The target was an endonuclease VII domain-containing protein from Mycobacteriales, possibly a single domain of it: MKNYGLTAEDYWKLYEHQRKINEANGLPGVCAICGKGKGLKKNLAVDHDHKTGYVRGLLETCCNRNVLGHLGDSIEALERAIEYLKNPPAFDVIGKVVAPIESGQGLDIRPETKEET

The starting binder was a nanobody (VHH) of 118 residues, numbered sequentially rather than by an antibody scheme: ELQLVESGGGLVQAGGSLTVSCAASGFTHRALFMHWSRQAPGKERELVATIYDDGSTEYADTVKGRFTISRDNAKNTLYLQMNSLKPEDTAMYYCARLDSSEELTIYWGQGTQVTVSG

Modelled complex:
């Protein structure tokens, strides 16, 4: 009798399940990918498989849109991203070179993150 | 700006009644459901009452017969009428809306405190 097969109880069960898993992993939120977002200040999206319509979980909107959406829900694309981080091509081609940044002299030491403001 | 704003919380004597409200603004799609949930200190949040797009409702066993969820679509406002209040109903009450936009996003209010003294 409920719209789209998703009930408020189903949503709540999923929310608590994800929150508890994240908490056990030291993460402060609910998002199943980044572990952030409690839905109180930044909203959570109900992610679904676009081919089947099945609900997959709750994600912070950036993870839903900018991670999964940008990569076309592609497991292959995500696996390539993991491999990139594990074996950056630059290490093989040019060695470990520190990127020049605002300081122009070495590691990025951003004055603004001195924070304070 | 999409907002949900709860109001109407306060201090009430046991056995009394209180209505909390949730005003929605900025939404251009219909809600698939809206609900009230609550969290008492030291306890897990629990779902209290839900109203679906078709007008059907569901309630937690702990509030059945005492609480009534309703909505006024013309005012974009959700209500929870709470009767026969008990000290155990003391909690922060939160309104939520699952919006029917393409991203199926849930929105939350910041909560309104209900305190039942007995």
């Amino acid at each position: 009798m409920k719209n789209y097969g998703l009930t408020a109880e189903d949503y709540w069960k999923l929310y608590e399940h994800q929150r508890k898993i994240n908490e056990a992993n030291g993460l402060p939120g609910v998002c199943a990918i980044c572990g952030k977002g409690k839905g109180l200040k930044k909203n959570l999206a109900v992610d679904h498989d676009h081919k089947t319509g099945y609900v997959r979980g709750l994600l912070e909107t950036c993870c839903n849109r900018n991670v999964l959406g940008h990569l076309g829900d592609s497991i292959e694309a995500l696996e390539r991203a993991i491999e990139y981080l594990k074996n950056p091509p630059a290490f093989d081609v040019i060695g470990k070179v520190v990127a020049p940044i605002e300081s122009g002299q070495g590691l990025d030491i951003r004055p603004e993150t001195k924070e304070e403001t | 700006e999409l907002q949900l704003v709860e109001s109407g919380g306060g201090l009430v004597q046991a056995g009394g009644s209180l209505t909390v409200s949730c005003a929605a603004s900025g939404f251009t799609h219909r809600a698939l459901f809206m609900h009230w949930s609550r969290q008492a200190p030291g306890k897990e949040r629990e779902l209290v009452a839900t109203i679906y797009d078709d007008g059907s409702t569901e309630y937690a066993d702990t509030v059945k017969g005492r609480f009534t969820i309703s909505r006024d679509n013309a005012k974009n406002t959700l209500y929870l009428q709470m009767n026969s209040l008990k000290p155990e109903d003391t909690a922060m009450y939160y309104c939520a809306r699952l919006d029917s936009s393409e991203e199926l996003t849930i929105y939350w209010g910041q909560g309104t405190q209900v305190t039942v003294s007995g």

The site included the target's N-terminal loop, the adjoining helix bearing Ala8, Tyr11 and Trp12, and a strand from Leu44 to Val46. The nanobody's CDR1 and CDR2 met the loop and the start of the helix, while its framework covered Trp12. CDR3 paired with the strand through backbone hydrogen bonds and also reached target Arg65. All structures and binding effects were computed, not measured.

## Design 1: CDR1 and CDR3 together

F33T/L98I/T105L was predicted to impair binding. In the parent sequence, binder Phe33 lay against target Thr7 and Ala8, Leu98 grazed target Leu6 and Val46, and Thr105 contacted target Asn43. The variant could not be placed reliably, so its contacts were unknown. Losing the aromatic ring at position 33 was a plausible cost, although the three changes could not be separated.

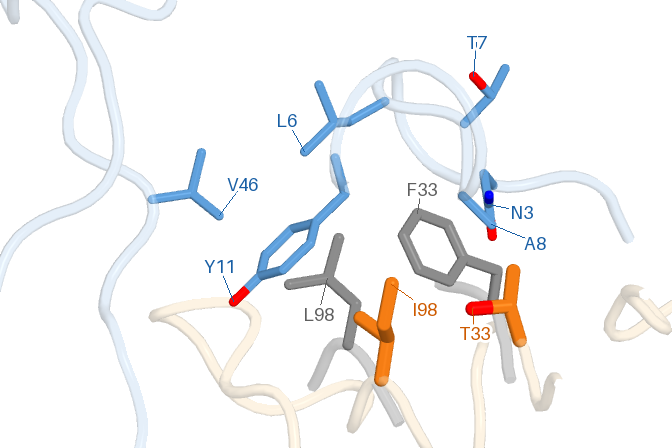
F33T and L98I near target Leu6, Thr7, Ala8 and Val46, with old side chains in gray, new ones in orange and target residues in blue. Dashes in these pictures mark polar contacts in a single prediction; some don't hold up in repeat predictions, and the text doesn't count them.

## Design 2: Positions 30, 32 and 106

The predicted effect of R30D/L32I/I106P was negative, and no dependable pose emerged. Binder Arg30 had hydrogen-bonded to target Tyr4, and Leu32 had contacted target Asn3 and Tyr4. Binder Ile106 had packed against target Tyr11 and Leu44 and bonded to the Leu44 backbone. Proline lacks an amide hydrogen and restricts the backbone, so it may have disrupted this strand pairing.

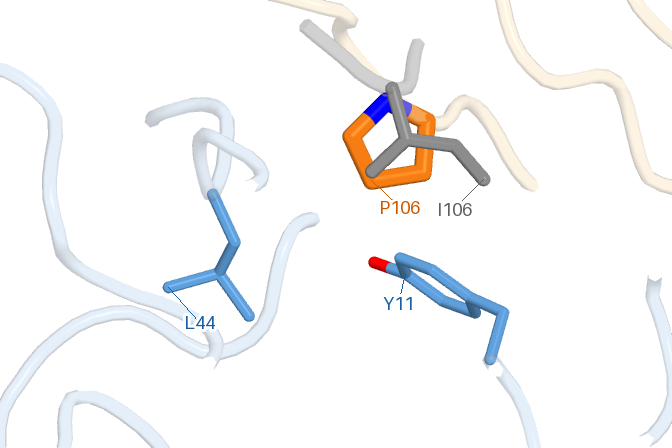
I106P beside target Tyr11 and Leu44.

## Design 3: Methionine in CDR2

T50M alone was predicted to diminish binding, so the starting nanobody remained the parent sequence. Binder Thr50 had sat against target Ala8, near the beginning of the helix. Packing against an alanine brings a binder close to the target's backbone, and the longer methionine may not have fitted. No trustworthy structure of the variant was available to confirm this.

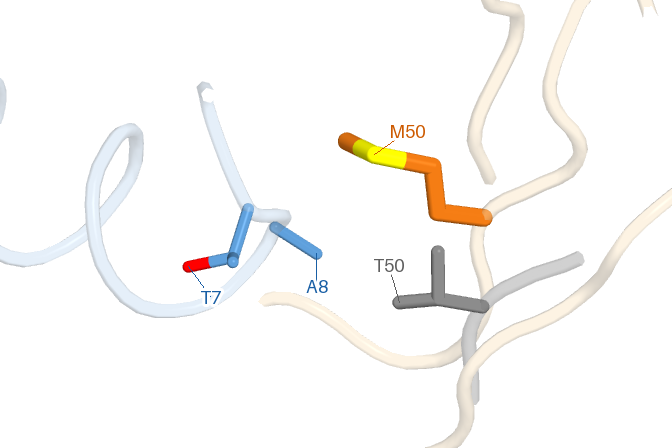
T50M next to target Thr7 and Ala8.

## Design 4: A change in each CDR

L32I/S56Y/T105I was predicted to improve binding and became the parent sequence. Binder Ile105 kept threonine's contact with target Asn43 and added target Thr61. Isoleucine shares threonine's strand-favoring beta branch but offers more nonpolar surface, which may have suited this position.

Binder Ile32 lost leucine's contacts with target Asn3 and Tyr4, and Tyr56 found no consistent partner where serine had brushed target Lys2. Elsewhere, binder Glu44 gained a salt bridge to target Arg19. The benefit could not be assigned to any one change.

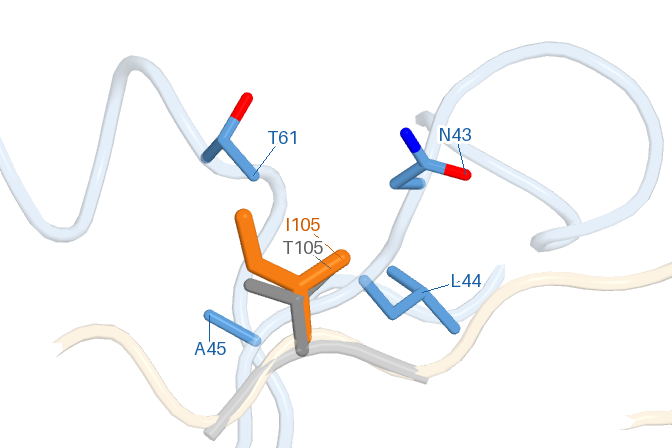
T105I among target Asn43, Leu44, Ala45 and Thr61.

## Design 5: Methionine in CDR3

I106M was predicted to stabilize the complex and was carried forward. Binder Met106 retained the packing against target Tyr11 and the backbone hydrogen bond with target Leu44, though it no longer packed against Leu44. Nearby, binder Leu104 gained packing on target Val46. The flexible, unbranched methionine may have let CDR3 settle more comfortably along the strand.

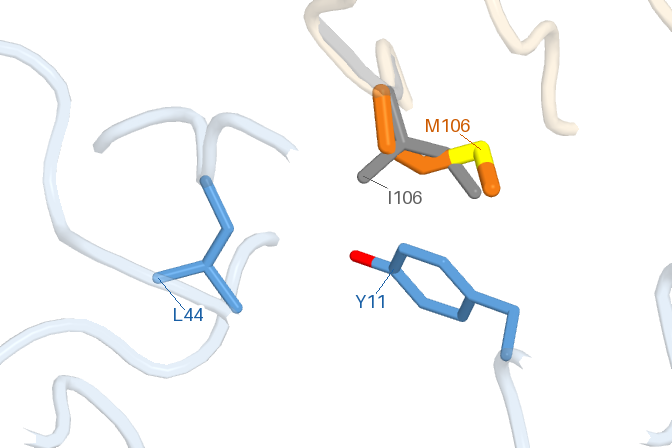
I106M with target Tyr11 and Leu44.

## Design 6: Three CDR3 side chains

With E103W/I105L/M106A, predicted binding was greatly reduced. In the parent sequence, binder Glu103 formed a salt bridge with target Arg65, Ile105 contacted target Asn43, Ala45 and Thr61, and Met106 rested on target Tyr11. Tryptophan removed the negative charge, leucine moved the branch point, and alanine removed most of a side chain. Any of these could have mattered, and the variant's binding geometry remained unresolved.

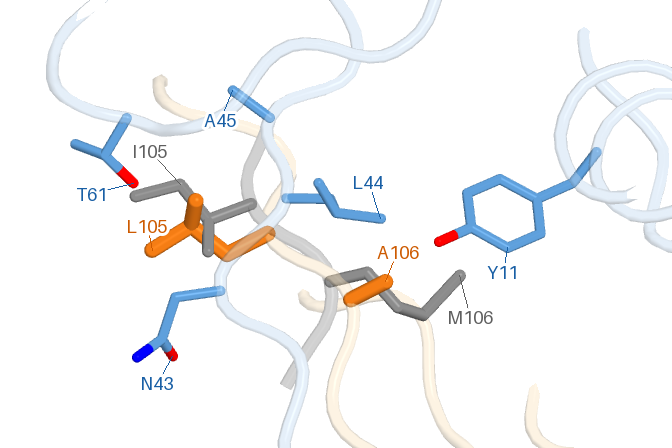
I105L and M106A near target Tyr11, Asn43, Leu44, Ala45 and Thr61.

## Design 7: Position 33 and a stretch of CDR3

F33T/E103D/L104Q/I105V was predicted to impair binding severely. Binder Leu104 had bonded to the backbone of target Val46 and packed against Val46 and His48, so glutamine put a polar group in a packing role. The other changes shortened the side chains that had reached target Thr7 and Ala8, Arg65, and the patch around Thr61. Cumulative loss of fit was a reasonable inference, but there was no reliable pose to inspect.

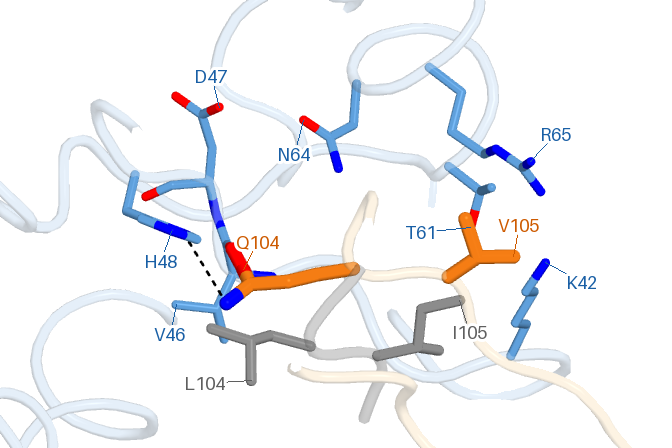
L104Q and I105V in the vicinity of target Val46, His48, Thr61 and Arg65.

## Design 8: Two aspartates and an isoleucine

Predicted binding was essentially unchanged by R30D/E102D/L104I, and the parent sequence was kept. Binder Arg30 no longer had a stable target contact, and aspartate made none either. Binder Asp102 lost only a glancing contact with target His48. Ile104 preserved the backbone bond and packing with target Val46 but gave up His48, while binder Arg45 lost contact with target Leu40. The result suggested that the His48 contacts were dispensable, unless opposing effects had cancelled.

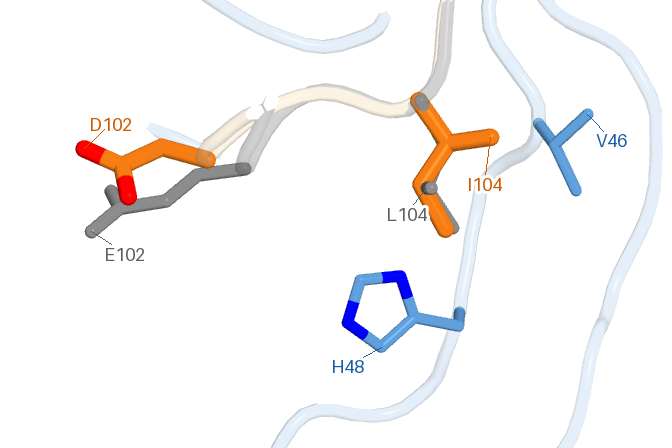
L104I and E102D beside target Val46 and His48.

## Design 9: An aromatic ring at 105

I105Y was predicted to destabilize the complex. Binder Tyr105 kept isoleucine's contacts with target Asn43, Ala45 and Thr61 and added Leu44, so the contacts alone did not explain the outcome. A compact aliphatic side chain may have fitted better than a large ring with a hydroxyl. Touching more of the target did not guarantee a better prediction.

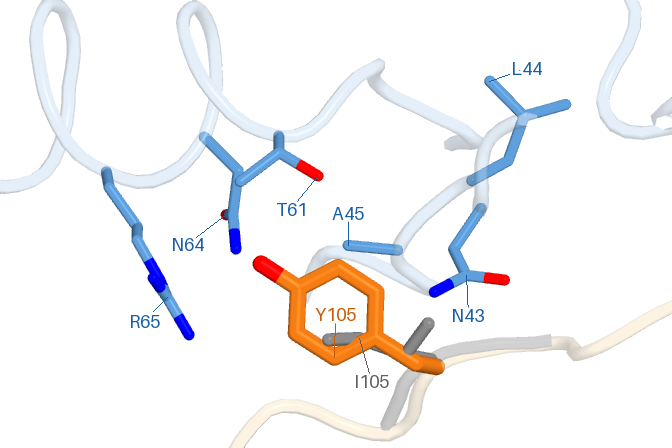
I105Y against target Asn43, Leu44, Ala45 and Thr61.

## Design 10: Positions 35, 50 and 107

H35M/T50Y/Y107A had a strongly negative predicted effect and yielded no credible placement. In the parent sequence, binder His35 contacted target Trp12, Thr50 met target Ala8, and Tyr107 lay on target Asn43. Tyrosine at 50 may have crowded the helix, as suspected for methionine, while alanine at 107 removed a broad packing surface. The contribution of H35M was unknown.

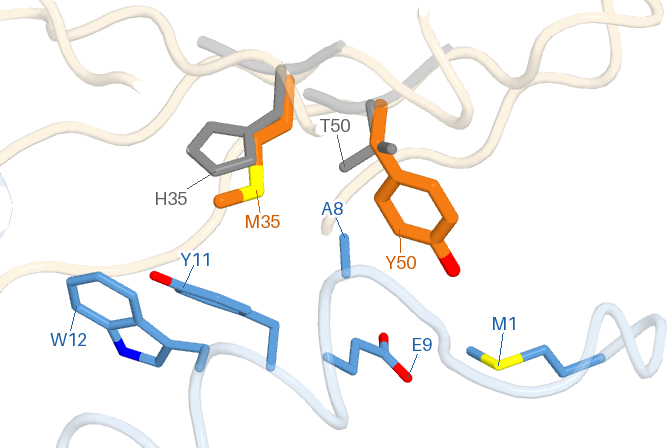
H35M and T50Y near target Ala8, Glu9, Tyr11 and Trp12.

## Design 11: Charges and rings in CDR1 and CDR2

F33E/T50Y/Y56R was predicted to diminish binding sharply. Binder Phe33 and Thr50 had both packed against target Ala8, and Tyr56 contacted target Tyr4 in this parent sequence. A carboxylate is costly to bury beside an alanine methyl group, and position 50 had again been enlarged. Both explanations were tentative because the variant's pose was uncertain.

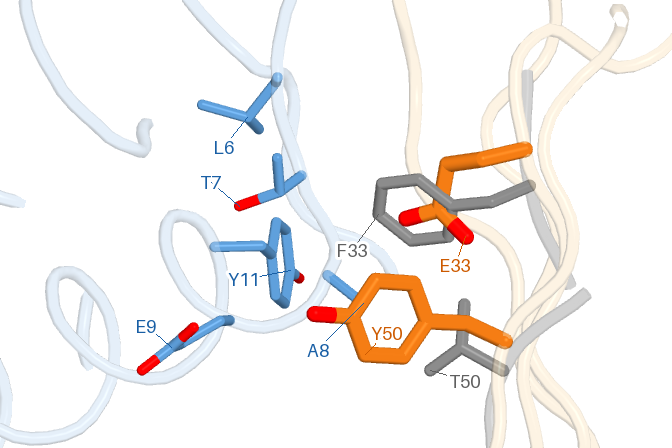
F33E and T50Y around target Thr7, Ala8 and Glu9.

## Design 12: Four changes across the CDRs

H35L/Y56S/S100L/L104I was predicted to boost binding and became the parent sequence. Binder Ser100 had lacked a consistent partner, whereas Leu100 packed against target Tyr4, whose ring offered a suitable nonpolar surface. The surrounding contacts rearranged: binder Ile32 and Asp53 gained packing on Tyr4, while binder Tyr52, Asp54 and position 56 lost their interactions with it. Tyr52 now contacted target Lys2, which the restored Ser56 only skimmed.

Binder Leu35 gave up histidine's contact with target Trp12 and lightly touched Ala8. Ile104 again kept target Val46 but not His48, and binder Arg45 lost target Leu40. Since L104I had appeared in a neutral design, the repacking around Tyr4 was an attractive explanation, though no change was isolated.

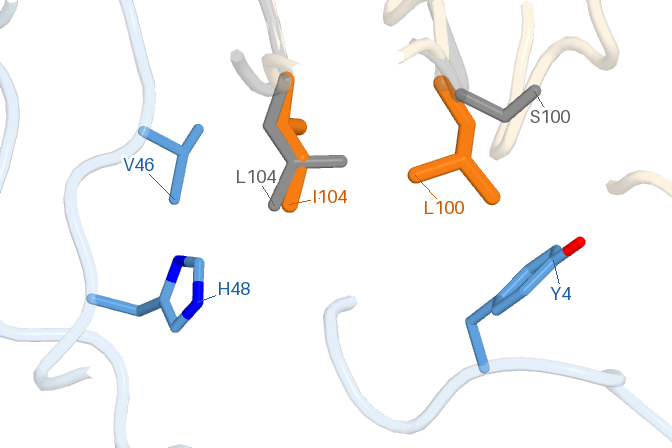
L104I and S100L with target Tyr4, Val46 and His48.

## Design 13: Threonine at 107

The single change Y107T was predicted to destabilize the complex greatly. Binder Tyr107 had packed against target Asn43, which threonine scarcely reached. Binder Ile105 also lost target Thr61, Asp53 lost target Tyr4, and Asp54 lost a hydrogen bond to the backbone of target Lys2. These scattered losses suggested that the ring both covered the asparagine and helped hold the nanobody's orientation.

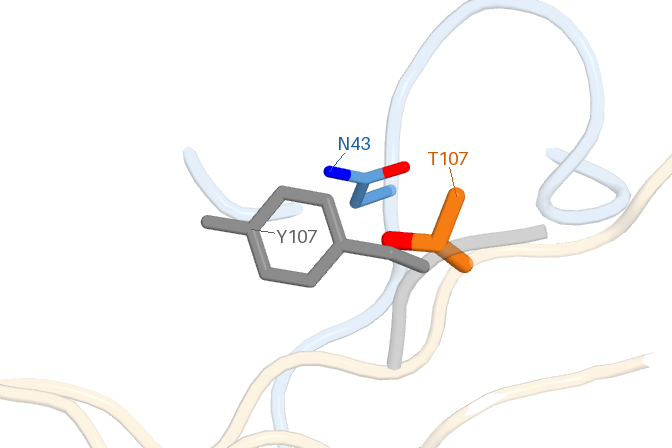
Y107T next to target Asn43.

## Design 14: Positions 103, 104 and 106

Predicted binding was much reduced by E103G/I104L/M106F. Binder Gly103 lost the salt bridge and packing with target Arg65, leaving only faint contact with target Ala45 and Val46. Binder Leu104 and Phe106 preserved the strand pairing, with Leu104 regaining target His48 and Phe106 still meeting target Tyr11. Further away, binder Tyr52 lost target Lys2 and Asp54 lost target Met1. Replacing a charged anchor with flexible glycine seemed the likeliest cause, although the bulk of Phe106 could have contributed.

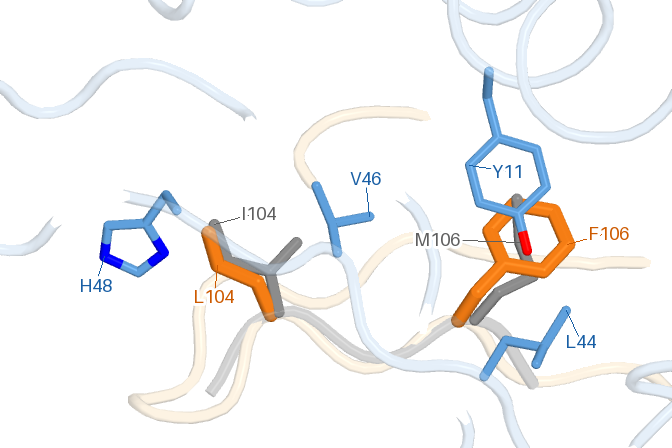
I104L and M106F alongside target Tyr11, Leu44, Val46 and His48.

## Design 15: CDR2 and position 98

T50I/Y52S/L98V was predicted to impair binding heavily, and its bound arrangement could not be established. Binder Tyr52 had packed against target Lys2 and Thr7 and hydrogen-bonded to the Ala8 backbone, and serine was probably too short to do the same. Ile50 added bulk near target Ala8, while Val98 shortened a residue only loosely touching target Leu6, Tyr11 and Val46. Their separate effects were unknown.

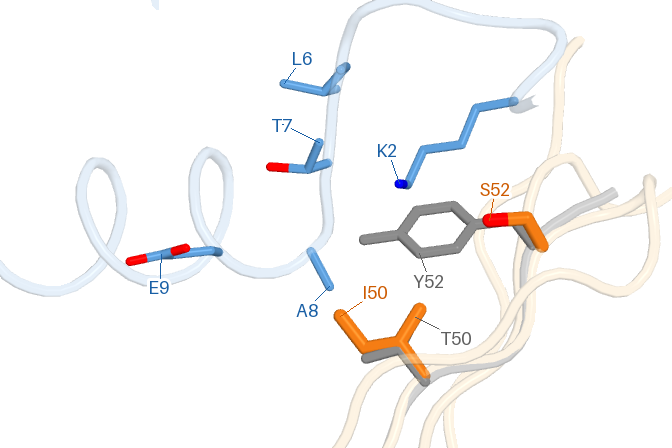
Y52S and T50I, with the variant laid onto the parent sequence's pose, near target Lys2, Thr7 and Ala8.

## Design 16: Proline in CDR1

For I32P, the predicted effect was negative. Binder Ile32 had packed against target Tyr4, whereas proline merely brushed target Met1. Binder Tyr52, Asp53 and Asp54 lost interactions with target Lys2, Tyr4 and Met1, respectively, although binder Arg45 regained target Leu40. Proline's shorter reach and constrained backbone may have loosened the fit around the N-terminal loop.

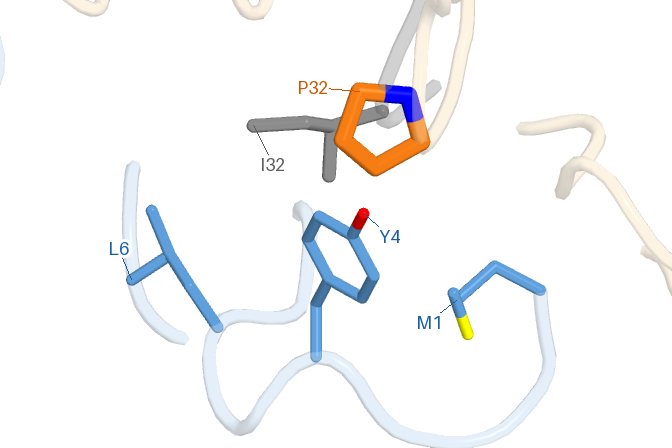
I32P near target Met1, Tyr4 and Leu6.

## What the predictions favored

Design 12 was the best overall, carrying L32I/H35L/S100L/L104I/T105I/I106M relative to the start. Its predicted binding was greatly improved over the starting nanobody, and its interface was modelled with moderate confidence.

Its sequence was: ELQLVESGGGLVQAGGSLTVSCAASGFTHRAIFMLWSRQAPGKERELVATIYDDGSTEYADTVKGRFTISRDNAKNTLYLQMNSLKPEDTAMYYCARLDLSEEIIMYWGQGTQVTVSG

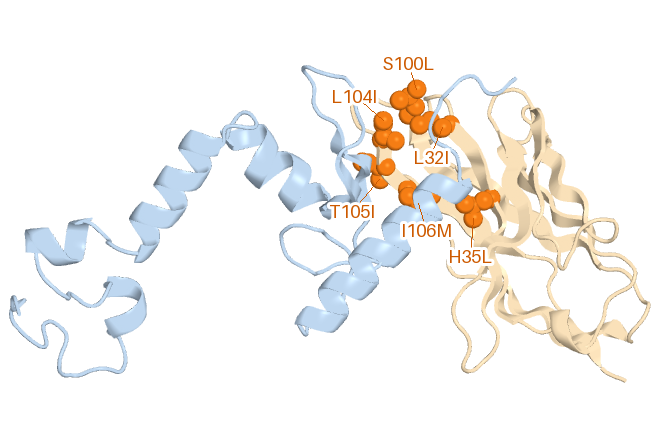
The whole final complex, with the target in pale blue, the binder in pale orange and side chains differing from the start as orange spheres.

The predictions favored a CDR3 that paired its backbone with target Leu44 and Val46. Along it, they favored glutamate at 103 opposite target Arg65, leucine or isoleucine at 104, isoleucine over tyrosine at 105, methionine over isoleucine at 106, and tyrosine at 107 against target Asn43.

Around the target's N-terminus, the preferred binder placed aliphatic Ile32 and Leu100 on target Tyr4, and aromatic Phe33 and Tyr52 with small Thr50 around target Thr7 and Ala8. Binder Asp53, Asp54 and Glu58 supplied polar partners for the loop. In the framework, Trp108 and its neighbors covered target Trp12 and Glu44 paired with target Arg19, though neither these residues nor the three CDR2 acids were varied.

Single changes argued against methionine at binder position 50, proline at 32, tyrosine at 105 and especially threonine at 107. Combined changes suggested, less directly, avoiding other large residues at 50, proline in the paired strand, loss of the rings at 33 and 52, and replacement of Glu103.